Designing a minibinder against a Dyadobacter DUF4440 protein

A phenylalanine on a loop was the most distinctive residue of this site, offering a binder an aromatic ring between polar asparagines. It belonged to the target, a DUF4440 domain-containing protein from Dyadobacter. All structures and binding outcomes here were predicted by computer, and none was measured.

Target sequence: MKQLMTIFLLAIATTAFAQNNPPQPIDGTDCSNLFFKALLEEDANAISGLISNDFTVTNFNGSTIDARALQQAVTQGYIIVDSGMLTGTRTRTYGDVAIVQGIWNVSARIQNNGFNGDVAYTSVCMRSGGNWRVVTVQLTPAQ

Starting binder, 76 residues: SALDGLSDEELEAFEGAATGMQMYIAFVRRYGPEALKRIRFEFNPESLAALRKVEASPELMRAFLEQLAELDRQAQ

Computed backbone of the complex, before any changes:
Amino acid sequence: MKQLMTIFLLAIATTAFAQNNPPQPIDGTDCSNLFFKALLEEDANAISGLISNDFTVTNFNGSTIDARALQQAVTQGYIIVDSGMLTGTRTRTYGDVAIVQGIWNVSARIQNNGFNGDVAYTSVCMRSGGNWRVVTVQLTPAQ
Amino acid sequence: SALDGLSDEELEAFEGAATGMQMYIAFVRRYGPEALKRIRFEFNPESLAALRKVEASPELMRAFLEQLAELDRQAQ
Repeated sequence: MKQLMTIFLLAIATTAFAQNNPPQPIDGTDCSNLFFKALLEEDANAISGLISNDFTVTNFNGSTIDARALQQAVTQGYIIVDSGMLTGTRTRTYGDVAIVQGIWNVSARIQNNGFNGDVAYTSVCMRSGGNWRVVTVQLTPAQ
Repeated sequence: SALDGLSDEELEAFEGAATGMQMYIAFVRRYGPEALKRIRFEFNPESLAALRKVEASPELMRAFLEQLAELDRQAQ
């Protein structure tokens, strides 16, 4: 019993040391990449720091949710990303606006109903007050 | 309503089944059935059990169709 408690506490401390504080994005590409990483890690706090107040995400079925709904969905386990890899990422930057596009090879669940495949993404990121935030994400099936 | 007779767990499965079904139907409607080769959908066992209950109950079927219609409006 005591050894199990000690191992558990050490595991918590080890994961805390292994986890970096959420990094501030260095550019629009980094902002988009960190957003998808935060989804994979189920890190609602990181997501909150990466999205704008007026953020929206539109899924490939046309469903759109806002910043508060996304944060709640992640916190409550409504949305779970089981695996996700970004490939072919390309960015066009126009001053304080970055358009980040690529392929998200994803396996995820929404209300415990799963989907997997290649999803094309467009993230619009904006720098405001020195901080990059994702303003919107549009998802569609990849060709 | 018909939904008042469901336990919390059954209601969650019913709502999950509606969400999964709306996503599937909206996907096929938008992209055609060939696109299912690129995005694979899988219902969990609880959602499948909920769909069977819906299939067996006219009252639950009405509630389910109303929820699909509401989800479809929200997606627009």

The binder's first helix laid Met23 and Phe27 against that ring, target Phe60. A short binder strand made backbone hydrogen bonds with target Gly114 and Asn116, and just beyond it, binder Asn44 and Ser47 bonded to target Asn113.

The variant with phenylalanine in place of Gly20 and isoleucine in place of Ala75 was assessed, and the predicted verdict was beneficial. Both original residues had only grazed the target. Phe20, in the first helix, now rested on target Asn113 and Gly114, and Ile75, in the fourth, on target Ser63. The added packing probably outweighed the loss of hydrogen bonds from binder Gly16 and Thr19, though neither substitution could be credited alone. Both were carried forward.

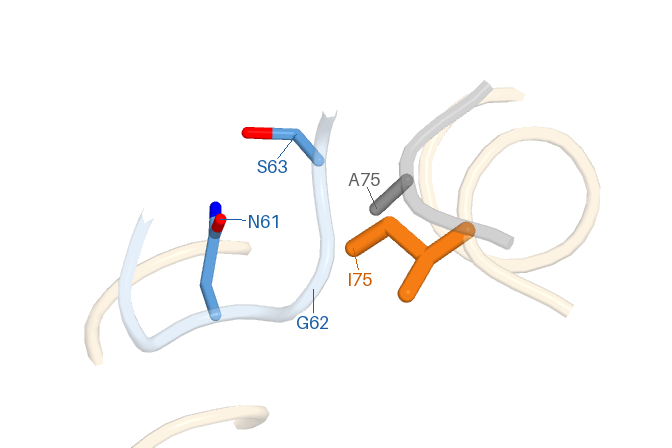
Isoleucine in place of Ala75 near target Asn61, Gly62 and Ser63, with the old side chain gray, the new one orange and target residues blue. In every panel, a dashed line is a polar contact in that particular model; the text follows the consensus of the predictions, so the two can differ.

For the binder carrying histidine in place of Arg38 and lysine in place of Ile75, predicted association was disfavored relative to the best design so far. His38, in the second helix, kept arginine's contacts with target Gln143 and added a backbone hydrogen bond with target Asp118. Lys75 still lay against target Ser63. These contacts did not explain the decline, and the pair was dropped.

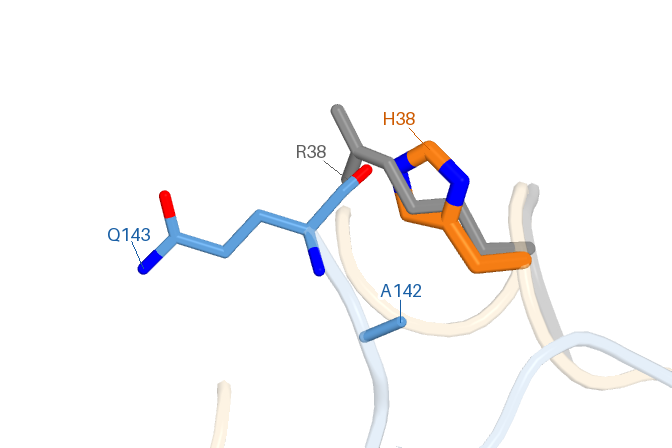
Histidine in place of Arg38, beside target Ala142 and Gln143.

When tyrosine was introduced in place of Ser47, modelled binding weakened. The serine, in the third helix, had hydrogen-bonded to target Asn113, whereas tyrosine found no lasting partner. Binder Asn44 also lost its bond to the backbone of target Asn112. Tyrosine probably held its hydroxyl too far out to do serine's job, and Ser47 stayed.

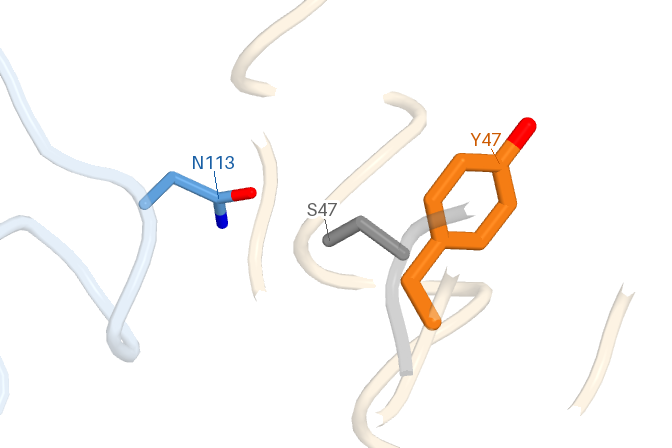
Tyrosine in place of Ser47, with target Asn113.

As far as predicted binding went, glutamine in place of Phe27 was severely detrimental. This first-helix ring had touched target Phe60 and Pro141, and glutamine reached only the proline. Binder Tyr31 also lost its hold on target Phe60, and binder Ile39 came away from target Gly117. A polar amide may have unsettled this hydrophobic cluster, with no neighbor making up the loss. Phe27 was retained.

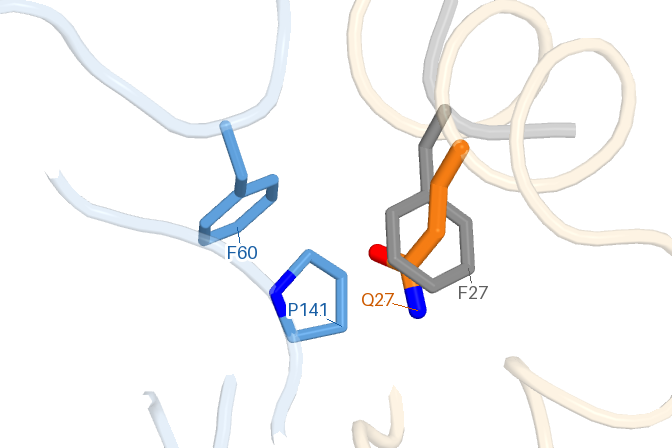
Glutamine in place of Phe27, with target Phe60 and Pro141.

Binding with serine in place of Asn44 was improved, as a prediction. This loop position kept its backbone hydrogen bond to target Asn113, but exchanged its side-chain bonds for close packing against target Asn112 and Asn113. The shorter side chain may simply have fitted better, even with less hydrogen bonding. Ser44 joined the best design so far.

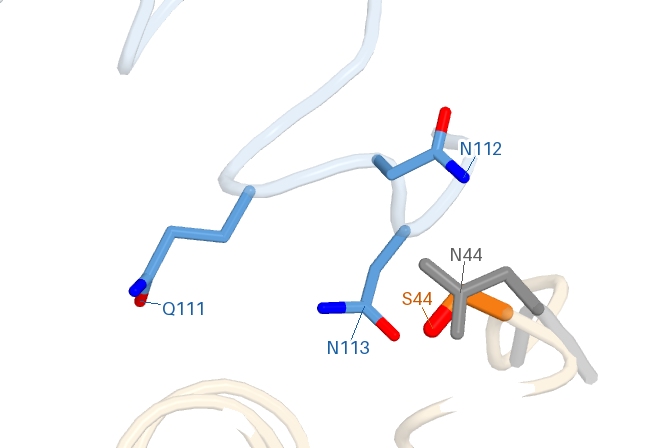
Serine in place of Asn44, near target Gln111, Asn112 and Asn113.

For arginine in place of Tyr24 with glutamate in place of Arg29, the computed call was no real difference. Neither first-helix position engaged the target consistently, before or after. Binder Gln22 lost its hydrogen bond to target Asn61, apparently at little cost. Neither substitution was kept.

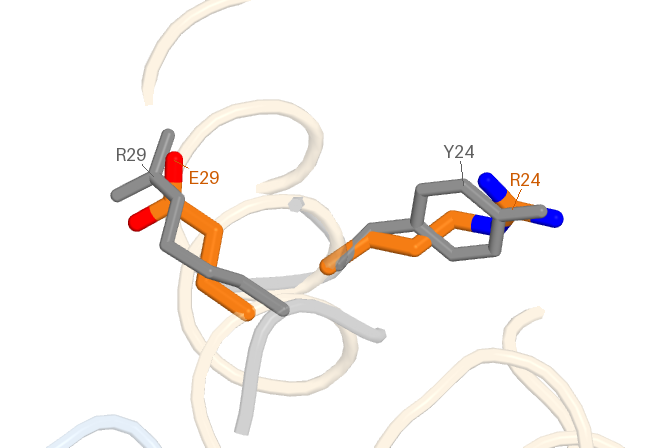
Arginine in place of Tyr24 and glutamate in place of Arg29, with no target residue near enough to draw.

The variant with glycine in place of Ala26 was evaluated, and the predicted effect was inconsequential. Alanine's methyl group had leaned on target Asn61 from the first helix, and glycine gave up that contact, suggesting that it contributed little. Ala26 remained.

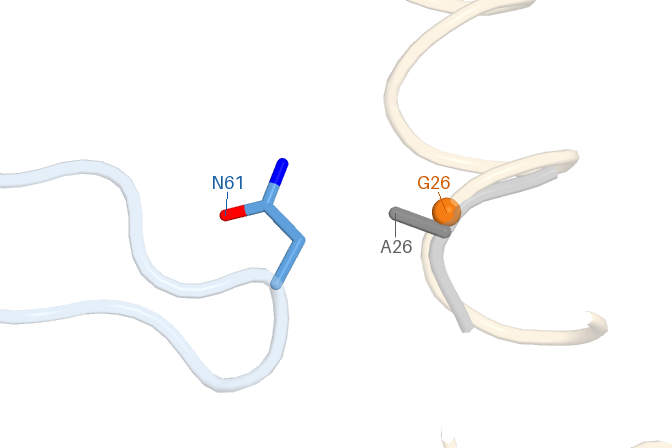
Glycine in place of Ala26, with target Asn61.

For the binder carrying threonine in place of Ser44, modelled association was strongly disfavored relative to the best design so far. Threonine made the same packing with target Asn112 and Asn113 and the same backbone hydrogen bond, so the contacts offered no explanation. Its branching close to the backbone may have strained the loop, a difficulty that neither serine nor asparagine would pose. Ser44 stayed.

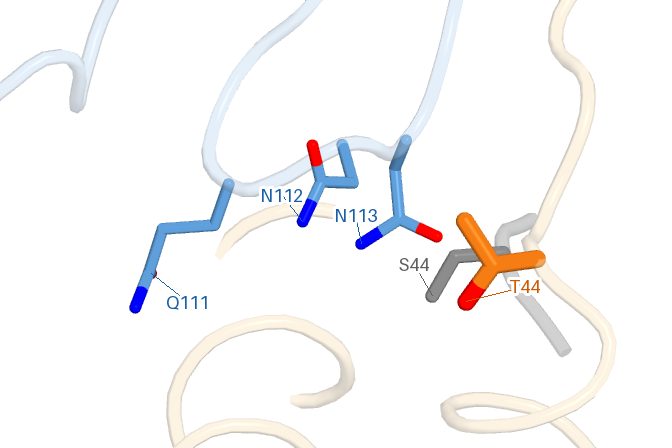
Threonine in place of Ser44, near target Gln111, Asn112 and Asn113.

When tyrosine went in place of Phe20 and valine in place of Ile39, predicted binding weakened greatly. Tyr20 stayed on target Asn113 and added a hydrogen bond to the backbone of target Gly114. In the binder's strand, Ile39 had reached target Phe115, Gly117 and Pro141, but the shorter valine touched only Phe115. Lost packing was a plausible cause, although the cost of stripping water from tyrosine's hydroxyl could not be excluded. Both were discarded.

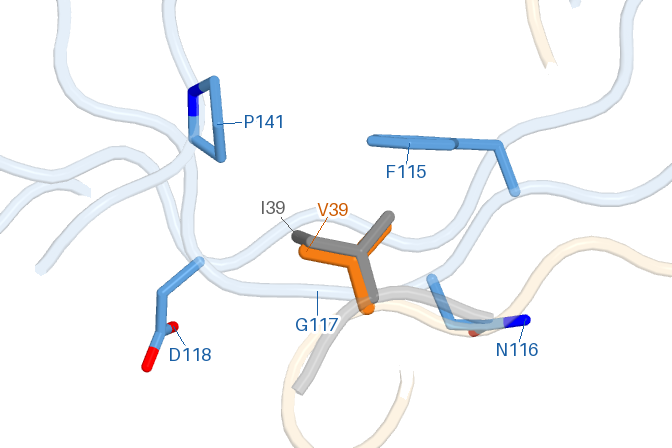
Valine in place of Ile39, with the old binder laid onto the new pose, near target Phe115, Gly117 and Pro141.

In terms of computed binding, alanine in place of Gly16 together with glycine in place of Arg38 was beneficial. Ala16 settled against target Gln111, which glycine had merely brushed. Gly38 gave up arginine's packing on target Gln143 and its bond to the backbone of target Ala142. Alanine may have added contact while steadying the first helix, or shedding a long, flexible side chain may have helped. The effects could not be separated, and both substitutions were carried forward.

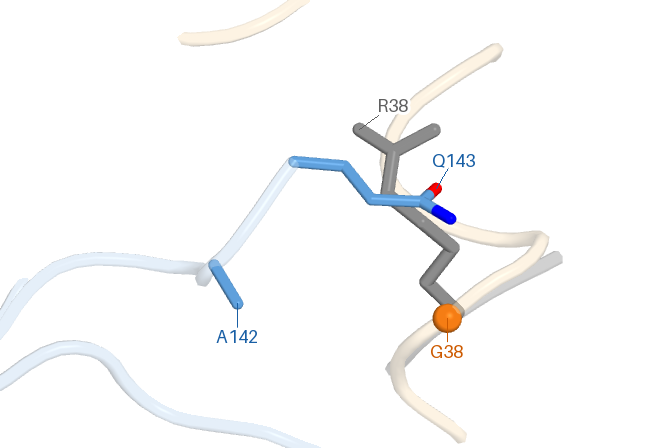
Glycine in place of Arg38, beside target Ala142 and Gln143.

Binding with methionine in place of Tyr31 and threonine in place of Phe43 was predicted to be sharply reduced. Tyr31, in the first helix, had covered target Phe60 and Pro141 and bonded to the Phe60 backbone, while methionine kept only the proline contact. Binder loop position 43 scarcely met target Asn113 in either form. Losing the tyrosine was the more visible explanation, but Phe43 might have supported the binder's own fold. Neither change was adopted.

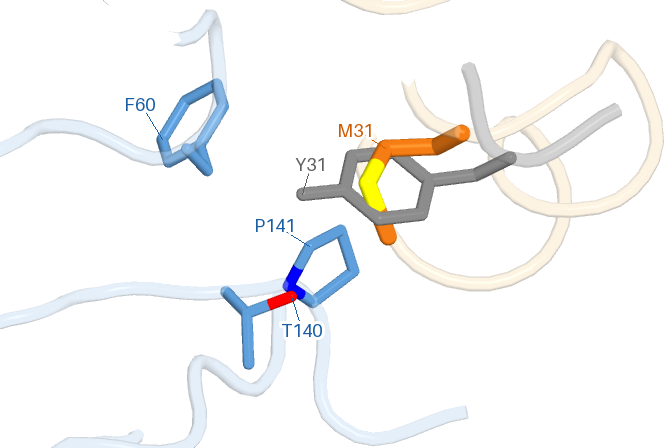
Methionine in place of Tyr31, with target Phe60, Thr140 and Pro141.

For serine in place of Phe27, the predicted call was about the same. Serine touched target Phe60 but not Pro141, and binder Tyr31 lost its hydrogen bond. However, binder Leu36 now met both of those target residues, and binder Met23 reached target Phe115. This repacking may explain why serine was tolerated where glutamine, in an earlier design, was not. The best design so far kept Phe27.

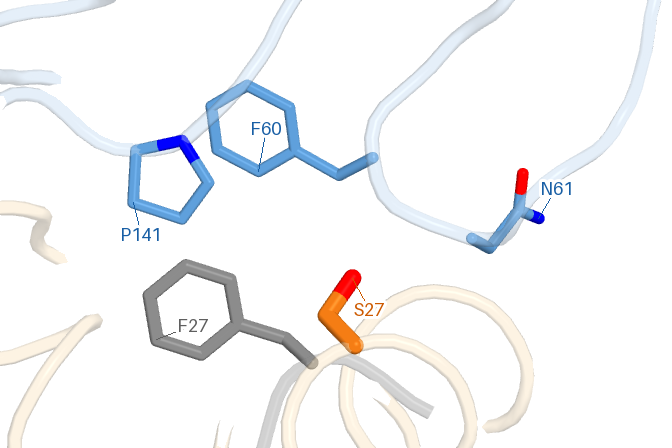
Serine in place of Phe27, with target Phe60, Asn61 and Pro141.

The variant with glutamate in place of Arg29 and arginine in place of Gln67 was assessed, and the computed verdict was inconsequential. These positions, in the first and fourth helices, had no stable target contact in either version. Binder Met23 and Phe41 slipped off target Phe60 without an evident penalty. The pair was left out.

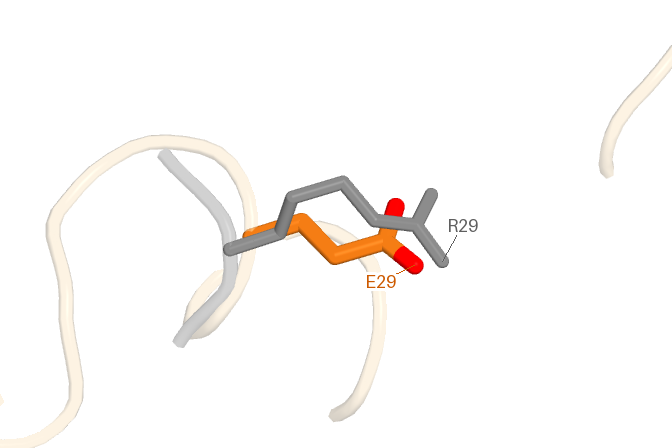
Glutamate in place of Arg29, with no target residue close enough to show.

For the binder carrying asparagine in place of Ala16 and tryptophan in place of Met23, predicted association was heavily disfavored. Both first-helix positions gained contacts: Asn16 added a hydrogen bond to target Gln111, and Trp23 reached target Asn59 as well as Phe60 and Ile110. Binder Phe41 lost touch with target Phe60, but that loss had just been tolerated. The bulky indole may have crowded the interface, though asparagine could also have been responsible. Both were dropped.

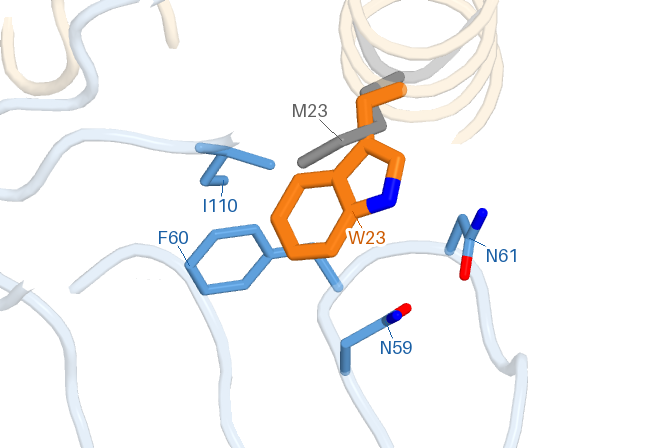
Tryptophan in place of Met23, among target Asn59, Phe60, Asn61 and Ile110.

When tyrosine was introduced in place of Glu34 and leucine in place of Glu42, expected binding was far weaker. The variant could not be placed reliably on the target, so its contacts were unknown. Previously, Glu34 in the second helix had made no persistent contact, while Glu42 in the strand had paired with target Gly114. That pairing used backbone atoms, which leucine also has, so the cause remained unclear. Both glutamates stayed.

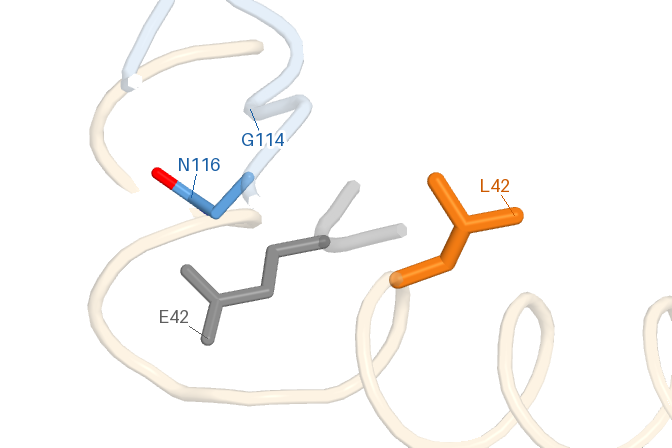
Leucine in place of Glu42, with the variant laid onto the earlier design's pose, near target Gly114 and Asn116.

As far as modelled binding went, leucine in place of Tyr31 with serine in place of Lys37 was detrimental. Leucine, like methionine, held on to target Pro141 but lost both the packing and the hydrogen bond at target Phe60. Lys37, in the second helix, had only skimmed target Gln143, and serine made no regular contact. The missing tyrosine seemed the likelier cause, although it was never replaced alone. Neither substitution was kept.

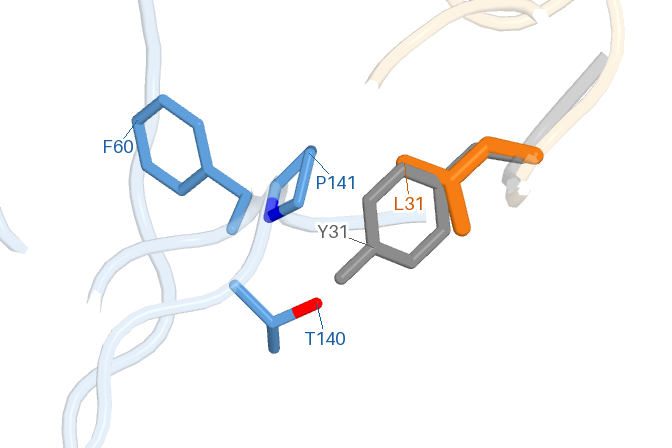
Leucine in place of Tyr31, with target Phe60, Thr140 and Pro141.

The best design overall carried alanine in place of Gly16, phenylalanine in place of Gly20, glycine in place of Arg38, serine in place of Asn44 and isoleucine in place of Ala75. It was predicted to bind far better than the starting design, and its interface was modelled with confidence.

Final sequence: SALDGLSDEELEAFEAAATFMQMYIAFVRRYGPEALKGIRFEFSPESLAALRKVEASPELMRAFLEQLAELDRQIQ

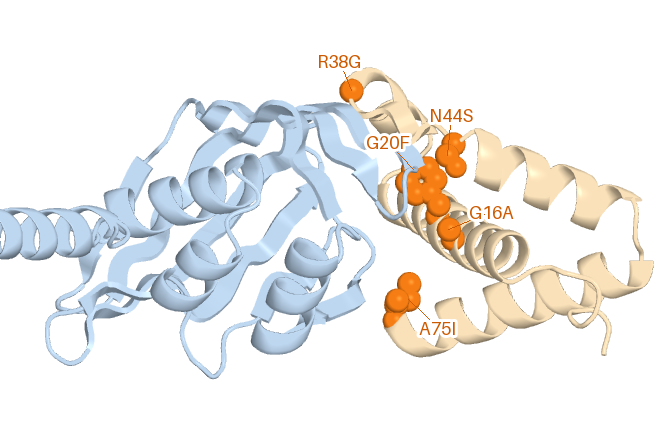
The whole final complex, with the target pale blue, the binder pale orange and side chains that differ from the start as orange spheres.

The predictions favored a binder that covered target Phe60, Ile110, Phe115 and Pro141 with hydrophobic side chains, here Met23, Phe27, Tyr31, Ile39 and Phe41, while the backbone of binder Arg40 and Glu42 paired with target Asn116 and Gly114. Around target Asn112 and Asn113, they favored small serines at binder positions 44 and 47. Nonpolar contacts from binder Ala16, Phe20 and Ile75 accompanied gains, as did glycine at 38, though each arrived as part of a pair.

They argued against glutamine at binder position 27, threonine at 44 and tyrosine at 47. Less certainly, because the substitutions were paired, they also argued against replacing Tyr31, shortening Ile39, enlarging Met23, or exchanging Glu34 and Glu42 for hydrophobic residues. Charge changes away from the interface made little difference, and extra hydrogen bonds were a poor guide: predicted binding seemed to depend more on how well each side chain's size and shape suited its place.